Interviewer: The target is a bacterial protein, ribosomal RNA small subunit methyltransferase G, and the binder is a nanobody. Both are numbered straight along the chains shown here.
Target sequence: MSSDAQPDDHPDLDALQTPPDSAAAVFGDREEVAVGYWRILATDGIDHGLMGPREVPRLWDRHILNCAVIGELIEKDERVFDVGSGAGLPGLPLAIARPDLSITLIEPLLRRSTFLERAVESLGLENVTVVRGRAEEKAVRAAVGLADVVTSRAVAPLSDSPSGPLPWFARAVG
Starting nanobody: QVQLVESGGGLVQAEGSLRLSCLVSGDIRYPPVLGWYRQAPGKQREFVARINYIGKTKYADSVRGRFTISKDNSKKTLYLQMGSLQPEDTAVYYCRLDSSSDYWGQGTQVTVSS

Backbone model:
Amino acid sequence: MSSDAQPDDHPDLDALQTPPDSAAAVFGDREEVAVGYWRILATDGIDHGLMGPREVPRLWDRHILNCAVIGELIEKDERVFDVGSGAGLPGLPLAIARPDLSITLIEPLLRRSTFLERAVESLGLENVTVVRGRAEEKAVRAAVGLADVVTSRAVAPLSDSPSGPLPWFARAVG
Amino acid sequence: QVQLVESGGGLVQAEGSLRLSCLVSGDIRYPPVLGWYRQAPGKQREFVARINYIGKTKYADSVRGRFTISKDNSKKTLYLQMGSLQPEDTAVYYCRLDSSSDYWGQGTQVTVSS
């Protein structure tokens, strides 16, 4: 075989970028937009520390395709807040799968909100708004208005936070 | 390393047409936004057109309806088809690639004579 050494610990990004067959059912004719989001996660998502390199082989099945389950709980044309959006999960794949929804990504950290804004521009997502700040801040609440649905993950502030993501005439999913 | 090389500029009569090309080389993993900007002598560089990863376009008001931006991913080439050219379109035209980093070409001169 070739004598050229290939010191390569990187996953094969081209192979991993290929969407599984189930992605077509979730994204339809917007599947290429979902591939673009995969590329964003696999590059800037890693570089900005939003996920570890070990997550790259799991991006489709663990992270991106999960939006289909959440979407079943959301009615047509609803306004959705993704609180503490981070890398844009689940808000961005949901926005890709459901262009009828109005998605607001609420993210307090500048580097993360900047990451989200660049993703939205690159992918041409017209149904997404990025708001920098915490959902409980007065200025943020004034800027974002009301939601029909709130998504929130991996947080235990519901027991300790009186201003949690709930009661803006919104139901929580996720 | 990403590099952008513009071509297709030149001298053209008013009401004429010209097609600019921008050859993109290098490894571009983040889905890019590609665009054209221009700078006339003594003026600031201004936006002309852009096309994002999925092919959605935006244009400056001054060129809408006369210019068309497009890309060919297999040839790694961005195009600007310019029609109904006027002396006011005279400028150096620059290709831009906005990805993980921001890249610019060297520019190509377009001169529209009356």
């Amino acid at each position: 075989m070739s004598s050229d050494a290939q010191p390569d610990d990187h996953p094969d990004l081209d192979a991993l970028q290929t969407p599984p067959d189930s992605a077509a059912a979730v994204f339809g004719d917007r599947e290429e937009v979902a591939v673009g989001y995969w590329r964003i996660l696999a590059t800037d998502g890693i570089d900005h520390g939003l996920m570890g390199p070990r997550e790259v082989p799991r991006l489709w099945d663990r992270h991106i395709l999960n939006c289909a389950v959440i979407g079943e709980l959301i009615e047509k044309d609803e306004r959705v807040f993704d609180v503490g959006s981070g890398a844009g999960l689940p808000g961005l794949p949901l926005a890709i799968a459901r262009p009828d929804l109005s998605i607001t990504l609420i993210e307090p950290l500048l580097r993360r909100s900047t990451f989200l804004e660049r993703a939205v521009e690159s992918l041409g997502l017209e149904n997404v708004t990025v708001v920098r700040g915490r959902a409980e801040e007065k200025a943020v609440r004034a800027a974002v208005g009301l939601a029909d649905v709130v998504t929130s993950r991996a947080v235990a502030p519901l027991s300790d936070s009186p201003s949690g993501p709930l009661p803006w005439f919104a139901r929580a999913v996720g | 390393q990403v590099q952008l090389v513009e071509s297709g500029g030149g001298l053209v009569q008013a009401e004429g047409s010209l097609r600019l090309s921008c050859l993109v080389s290098g490894d571009i993993r983040y889905p890019p936004v590609l665009g054209w900007y221009r700078q006339a002598p003594g003026k600031q560089r201004e936006f002309v057109a852009r096309i994002n990863y999925i092919g959605k376009t935006k244009y400056a008001d001054s060129v809408r309806g006369r210019f068309t931006i497009s890309k060919d991913n297999s040839k790694k080439t961005l195009y600007l088809q310019m029609g109904s050219l006027q002396p006011e379109d005279t400028a150096v035209y620059y290709c831009r690639l906005d990805s993980s980093s921001d890249y610019w070409g060297q520019g190509t001169q377009v001169t529209v004579s009356s």
Structures and outcomes alike are computed, not measured: each effect reported here rests on how favorably a structure prediction model rates the interface. The first step pairs two mutations, P31T in CDR1 and Y53D in CDR2. What do the old residues do?

Designer: In the starting design, which is the first current lead, the binder's Pro31 packs against target Gly36 and Ile40, and its backbone hydrogen-bonds to Ser122. Tyr53 lies against Glu32 and Gly36 and shares a backbone-to-backbone hydrogen bond with Ser122. With both changed, the design is far less likely to bind, by the model, so the current lead stays. No reliable placement on the target emerges. One likely reason is that Asp53 brings a negative charge close to Glu32, which is also negative, but the pair can't say how much Thr31 matters.

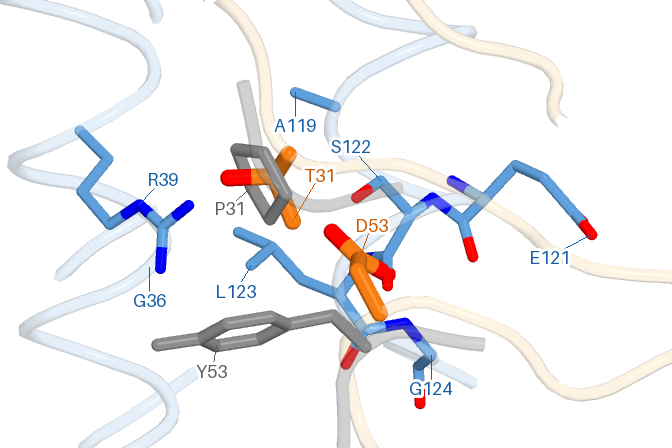
P31T and Y53D (old side chains gray, new ones orange) laid onto the earlier pose, with target residues including Gly36, Ser122 and Leu123 in blue. Dashes in these pictures mark polar contacts in a single prediction; only those that persist from model to model count as bonds in the text.

Interviewer: Next come P32K in CDR1 and S99D in CDR3. What is at stake there?

Designer: Pro32 only grazes target Ser122. Ser99 uses its backbone, not its side chain, to hydrogen-bond to Arg118. By the model, the double mutant is much less likely to bind than the current lead, and neither mutation is kept. The predicted complex loses its definition. That is hard to explain from the contacts, because an aspartate near Arg118 ought to be attractive by charge alone. The step doesn't show which mutation does the harm.

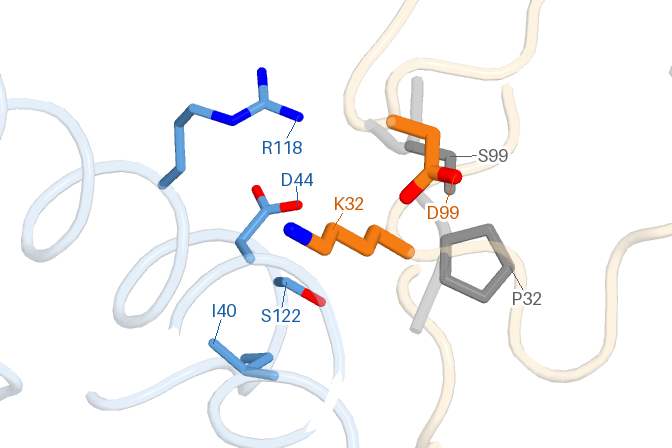
P32K and S99D laid onto the earlier pose, near target residues Ile40, Asp44, Arg118 and Ser122.

Interviewer: P31T returns, this time with V33A. What does Val33 touch?

Designer: Val33, in CDR1, packs on target Ser122, close to where Pro31 sits against Gly36 and Ile40. The model makes this pair far less likely to bind, and the current lead is unchanged. It finds no trustworthy arrangement of the two proteins. Alanine is smaller than valine and offers less surface to Ser122, which may contribute, though Thr31 could be just as responsible.

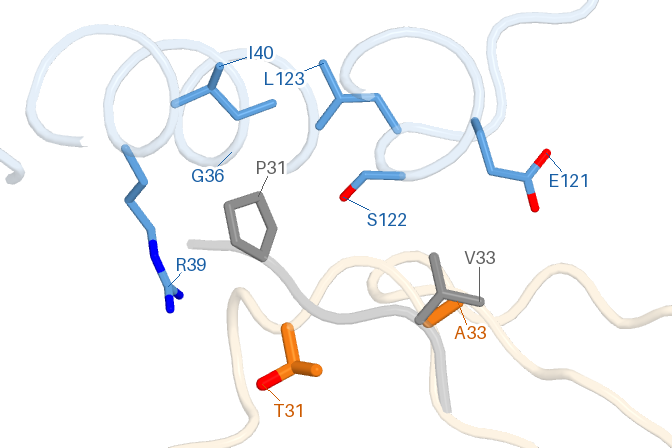
P31T and V33A laid onto the earlier pose, with target residues Gly36, Ile40, Glu121 and Ser122 among those drawn.

Interviewer: Now Y53D is tried alone. Does the tyrosine matter by itself?

Designer: Tyr53 still has the contacts described earlier: Glu32, Gly36 and the backbone bond with Ser122. On its own, the mutation leaves the design far less likely to bind, by the model, and it is dropped. The binding pose can't be predicted with any confidence. This isolates the position: swapping a large aromatic ring for a small, negative side chain beside Glu32 is enough to spoil the prediction.

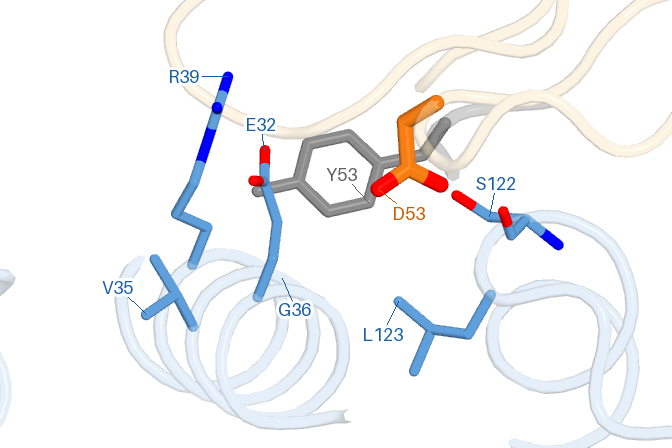
Y53D laid onto the earlier pose, beside target residues Glu32, Gly36, Ser122 and Leu123.

Interviewer: The next step joins Y30L in CDR1 with D98V in CDR3. Which contacts do they put in play?

Designer: Tyr30 packs on target Ile40 and Asp44, while Asp98 forms a salt bridge with Arg118. Far less likely to bind is the model's verdict on the pair, so both original residues remain. The interface is no longer clearly resolved. Valine has no charge to offer Arg118, and leucine lacks tyrosine's ring; either loss could be to blame.

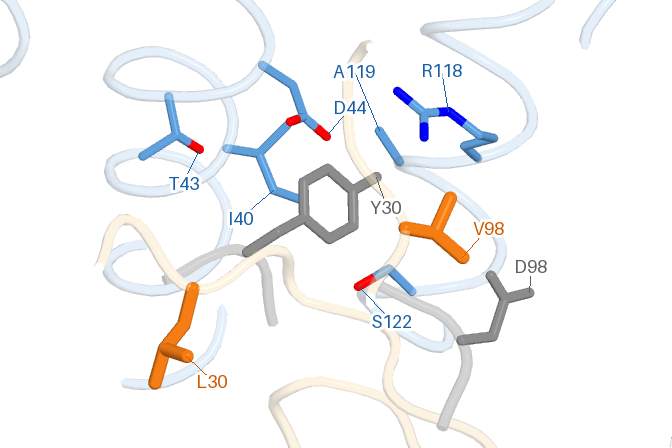
Y30L and D98V, with target residues Ile40, Asp44 and Arg118 among those drawn.

Interviewer: V33I and L34M come together next, both in CDR1. What do those side chains do beforehand?

Designer: Val33 packs on target Ser122; Leu34 has no steady contact with the target. Together they make the design more likely to bind, by the model, and both are carried forward into a new current lead. Ile33 now reaches Glu121 as well as Ser122, and elsewhere Arg29 packs on Thr43. The extra bulk of isoleucine is a plausible reason, but Met34 was not tested separately.

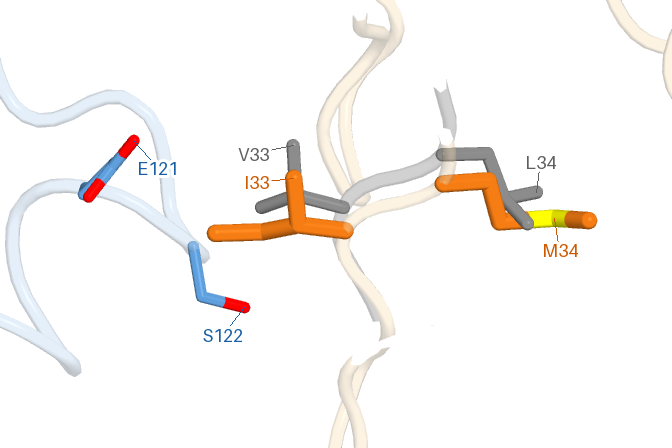
V33I and L34M, near target residues Glu121 and Ser122.

Interviewer: On that new lead, the step is I54F in CDR2. What surrounds Ile54?

Designer: It packs on target Leu123 and Gly124. Phenylalanine is also nonpolar, yet the model considers the mutant far less likely to bind, and Ile54 stays. No dependable pose comes out. Since greasiness is retained, the likelier problem is size: the larger, flat ring may not fit where isoleucine does.

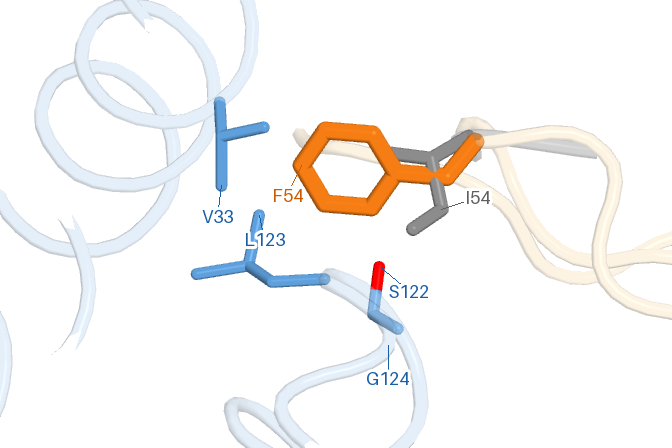
I54F laid onto the earlier pose, near target residues Val33, Ser122, Leu123 and Gly124.

Interviewer: Then P31V and Y53I are made together. What are the old contacts in this lead?

Designer: Pro31 keeps its packing on Gly36 and Ile40 and its backbone bond to Ser122. Tyr53 now does more: its side chain hydrogen-bonds to the backbone of Glu32, and it packs on Glu32, Gly36 and Leu123 while sharing the backbone bond with Ser122. Replacing both is a large step backward; the design is much less likely to bind, by the model, and the lead holds. The predicted placement becomes unreliable. Isoleucine can't replace tyrosine's ring or its side-chain hydrogen bond, though Val31 may share the blame.

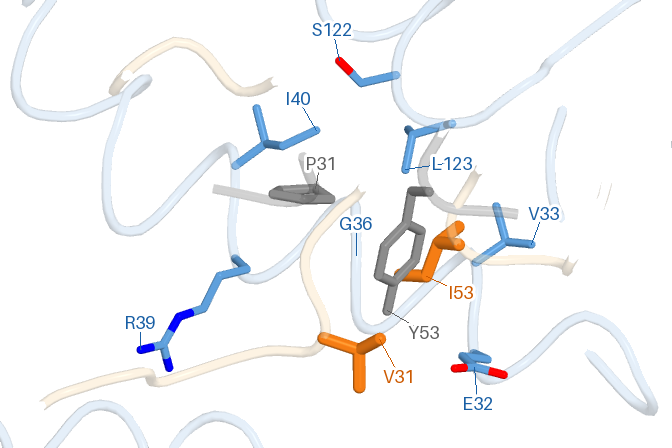
P31V and Y53I, with target residues Glu32, Gly36, Ile40 and Ser122 among those drawn.

Interviewer: Y30R comes alone. What is near Tyr30 now?

Designer: Target residues Ile40, Asp44 and Arg118. Although Asp44 might welcome a positive charge, the mutant is far less likely to bind, by the model, and is not kept. The complex has no well-supported geometry. Losing the aromatic ring is a likely cause, with Arg118 adding a like charge nearby.

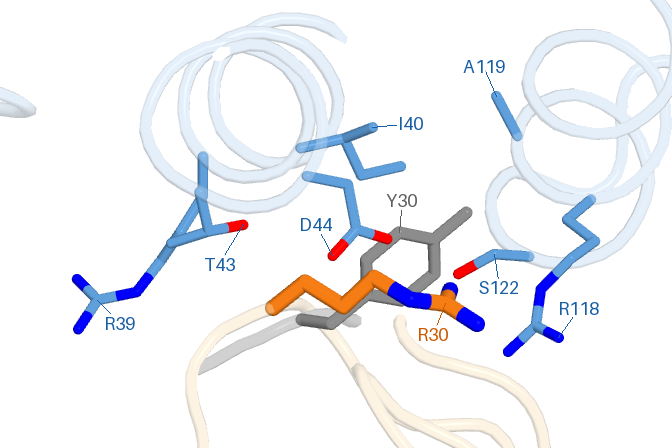
Y30R, with target residues Ile40, Asp44 and Arg118 among those drawn.

Interviewer: Next are P32N in CDR1 and N52L in CDR2. What does Asn52 contribute?

Designer: Its side chain hydrogen-bonds to the backbone of target Glu121, and it packs on Ser122. Pro32 makes only slight contact with Ser122. The pair is less likely to bind, by the model, a plain loss rather than a collapse, and the current lead stands. The binder shifts: Leu52 only skims Glu121, Ser122 and Gly124, Asn32 has no steady contact, and Ile28, Arg29 and Tyr30 each lose one. Leucine can't make asparagine's side-chain hydrogen bond, which may explain part of it.

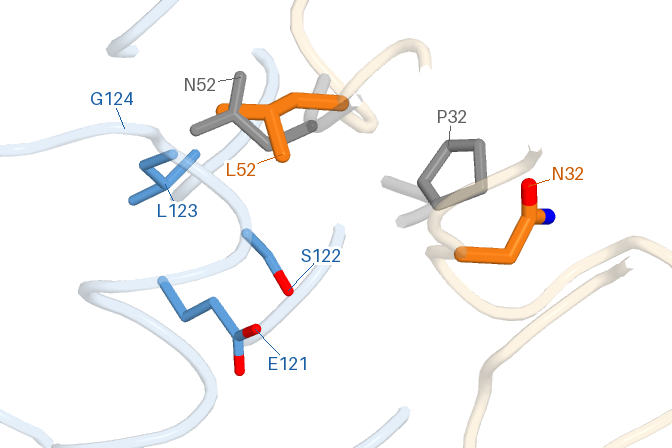
P32N and N52L, near target residues Glu121, Ser122, Leu123 and Gly124.

Interviewer: I28E and Y30E put two acids into CDR1. What do they replace?

Designer: Ile28 hydrogen-bonds through its backbone to target Arg39, and Tyr30 packs on Ile40, Asp44 and Arg118. With the acids in place, the design is far less likely to bind, by the model, and the lead is retained. The model can't place the binder convincingly. Two nearby arginines might seem to favor acids, so charge alone is a poor guide here; the lost ring at position 30 is a possible reason, but the mutations are not separated.

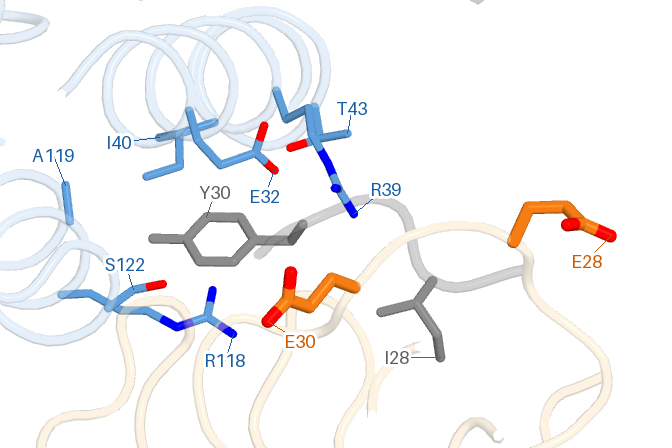
I28E and Y30E laid onto the earlier pose, with target residues Arg39, Ile40 and Arg118 among those drawn.

Interviewer: D98E keeps the charge in CDR3 and lengthens the side chain. What is its partner?

Designer: Asp98 has a salt bridge with target Arg118. The mutant is about as likely to bind as the current lead, by the model, so there is no gain to carry forward and Asp98 stays. Glu98 barely meets Arg118. Keeping the negative charge may be what preserves the prediction, even with the closer contact weakened.

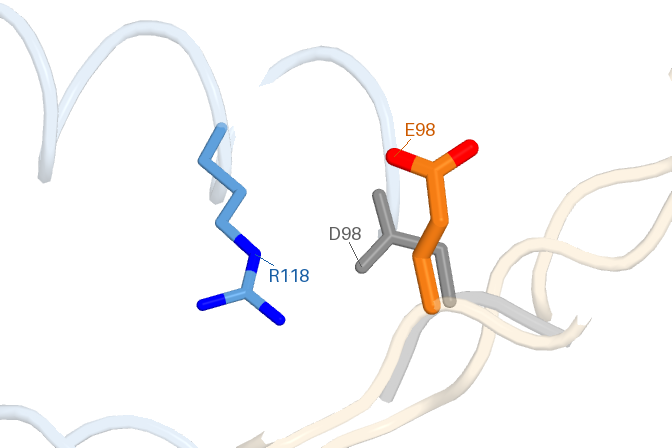
D98E, facing target residue Arg118.

Interviewer: I54T and K56Y are both in CDR2. What do they disturb?

Designer: Ile54 packs on Leu123 and Gly124, and Lys56 has a salt bridge with target Glu126. The model rates the double mutant far less likely to bind, and neither mutation survives. No clear pose remains. Threonine is more polar than isoleucine beside Leu123, and tyrosine lacks lysine's positive charge; the step can't rank those losses.

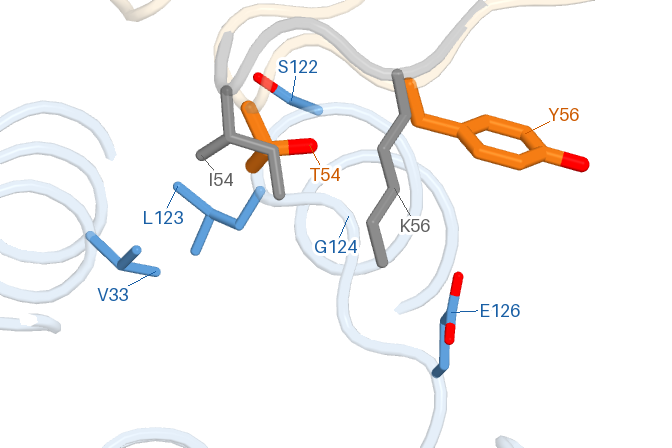
I54T and K56Y laid onto the earlier pose, with target residues Leu123, Gly124 and Glu126 among those drawn.

Interviewer: R29T and P32I return to CDR1. What does Arg29 do in this lead?

Designer: It packs on target Thr43 and its backbone hydrogen-bonds to Arg39, while Pro32 just brushes Ser122. A big drop follows: the pair is much less likely to bind, by the model, and is set aside. The docking becomes uncertain. Threonine is shorter and uncharged, so it may reach less of the target, but Ile32 could matter too.

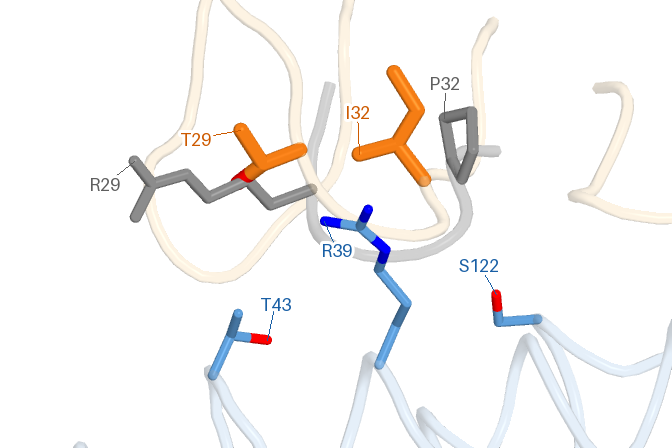
R29T and P32I, near target residues Arg39, Thr43 and Ser122.

Interviewer: Y30R is now paired with I54P. Can the two loops be considered together?

Designer: Tyr30 covers Ile40, Asp44 and Arg118, and Ile54 covers Leu123 and Gly124. By the model, this combination is far less likely to bind, and the lead is untouched. Its pose is not credible. Y30R alone already has that effect, so the step says little about Pro54.

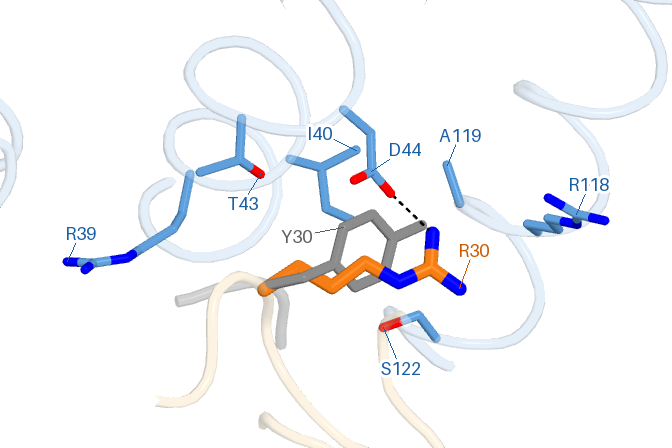
Y30R from the Y30R and I54P pair, with target residues Ile40, Asp44 and Arg118 among those drawn.

Interviewer: S99A removes a hydroxyl from CDR3. What does Ser99 use to hold the target?

Designer: Its backbone, which hydrogen-bonds to Arg118. The mutant is far more likely to bind, by the model, and Ala99 enters the current lead. The backbone bond remains, and Arg29 gains a hydrogen bond to target Gln17. Alanine is smaller and less polar, which may suit this spot, but the contacts don't fully explain so large a gain.

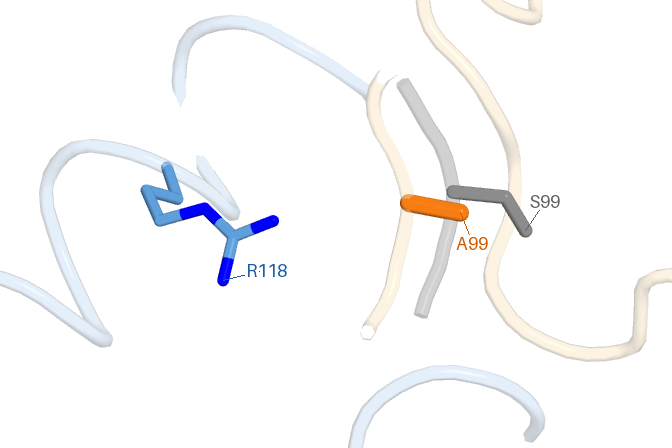
S99A, beside target residue Arg118.

Interviewer: R50I and I54V are next, both in CDR2. What do they start from?

Designer: Arg50 forms a salt bridge with target Glu121, and Ile54 packs on Leu123 and Gly124. The pair is more likely to bind, by the model, and both mutations are carried forward. Ile50 hardly meets Glu121, and Val54 keeps Leu123. The contacts don't explain the gain, since a salt bridge disappears, and neither mutation can be credited alone.

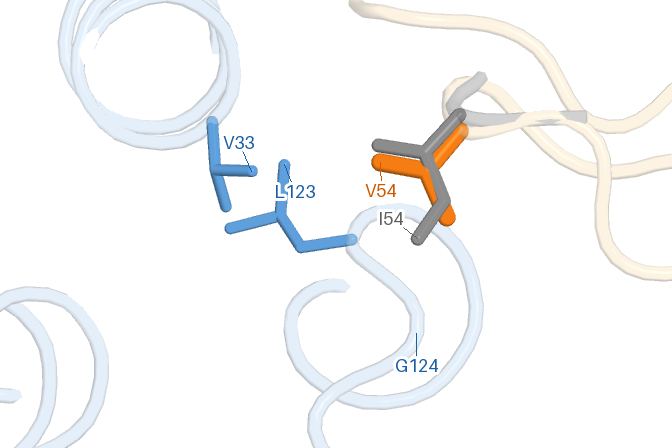
I54V, near target residues Val33, Leu123 and Gly124.

Interviewer: Where does that leave the design?

Designer: That lead is the overall best. It carries V33I, L34M, R50I, I54V and S99A, and is far more likely to bind than the starting design, by the model.
Final nanobody: QVQLVESGGGLVQAEGSLRLSCLVSGDIRYPPIMGWYRQAPGKQREFVAIINYVGKTKYADSVRGRFTISKDNSKKTLYLQMGSLQPEDTAVYYCRLDASSDYWGQGTQVTVSS

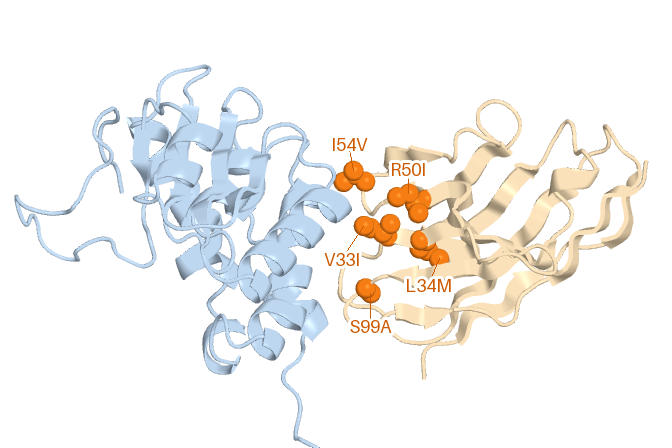
The whole final complex, with the target pale blue, the binder pale orange and the changed side chains as orange spheres.

Interviewer: So what does this target want from a binder?

Designer: The predictions favor an aromatic residue at 53, where tyrosine meets Glu32, Gly36 and Leu123; aspartate fails there even alone. They also favor tyrosine at 30, against Ile40 and Asp44: arginine fails alone, and leucine and glutamate fail in pairs. At 54, a mid-sized, branched, nonpolar side chain suits Leu123. Isoleucine and valine both appear in leads, while phenylalanine is too much.

At 98, a negative charge facing Arg118 looks useful, and aspartate and glutamate do about equally well. At 99, small alanine is favored and its backbone does the bonding; aspartate appears only in a failed pair.

Other lessons are less certain because the mutations came together. Isoleucine at 33 looks better than valine, and keeping Pro31, Arg29, Asn52 and Lys56 seems prudent. Arg50's salt bridge appears dispensable, at least alongside Val54. The main things to avoid are losing the rings at 30 and 53, putting an acid beside Glu32, and assuming that an opposite charge or an extra contact guarantees a better prediction.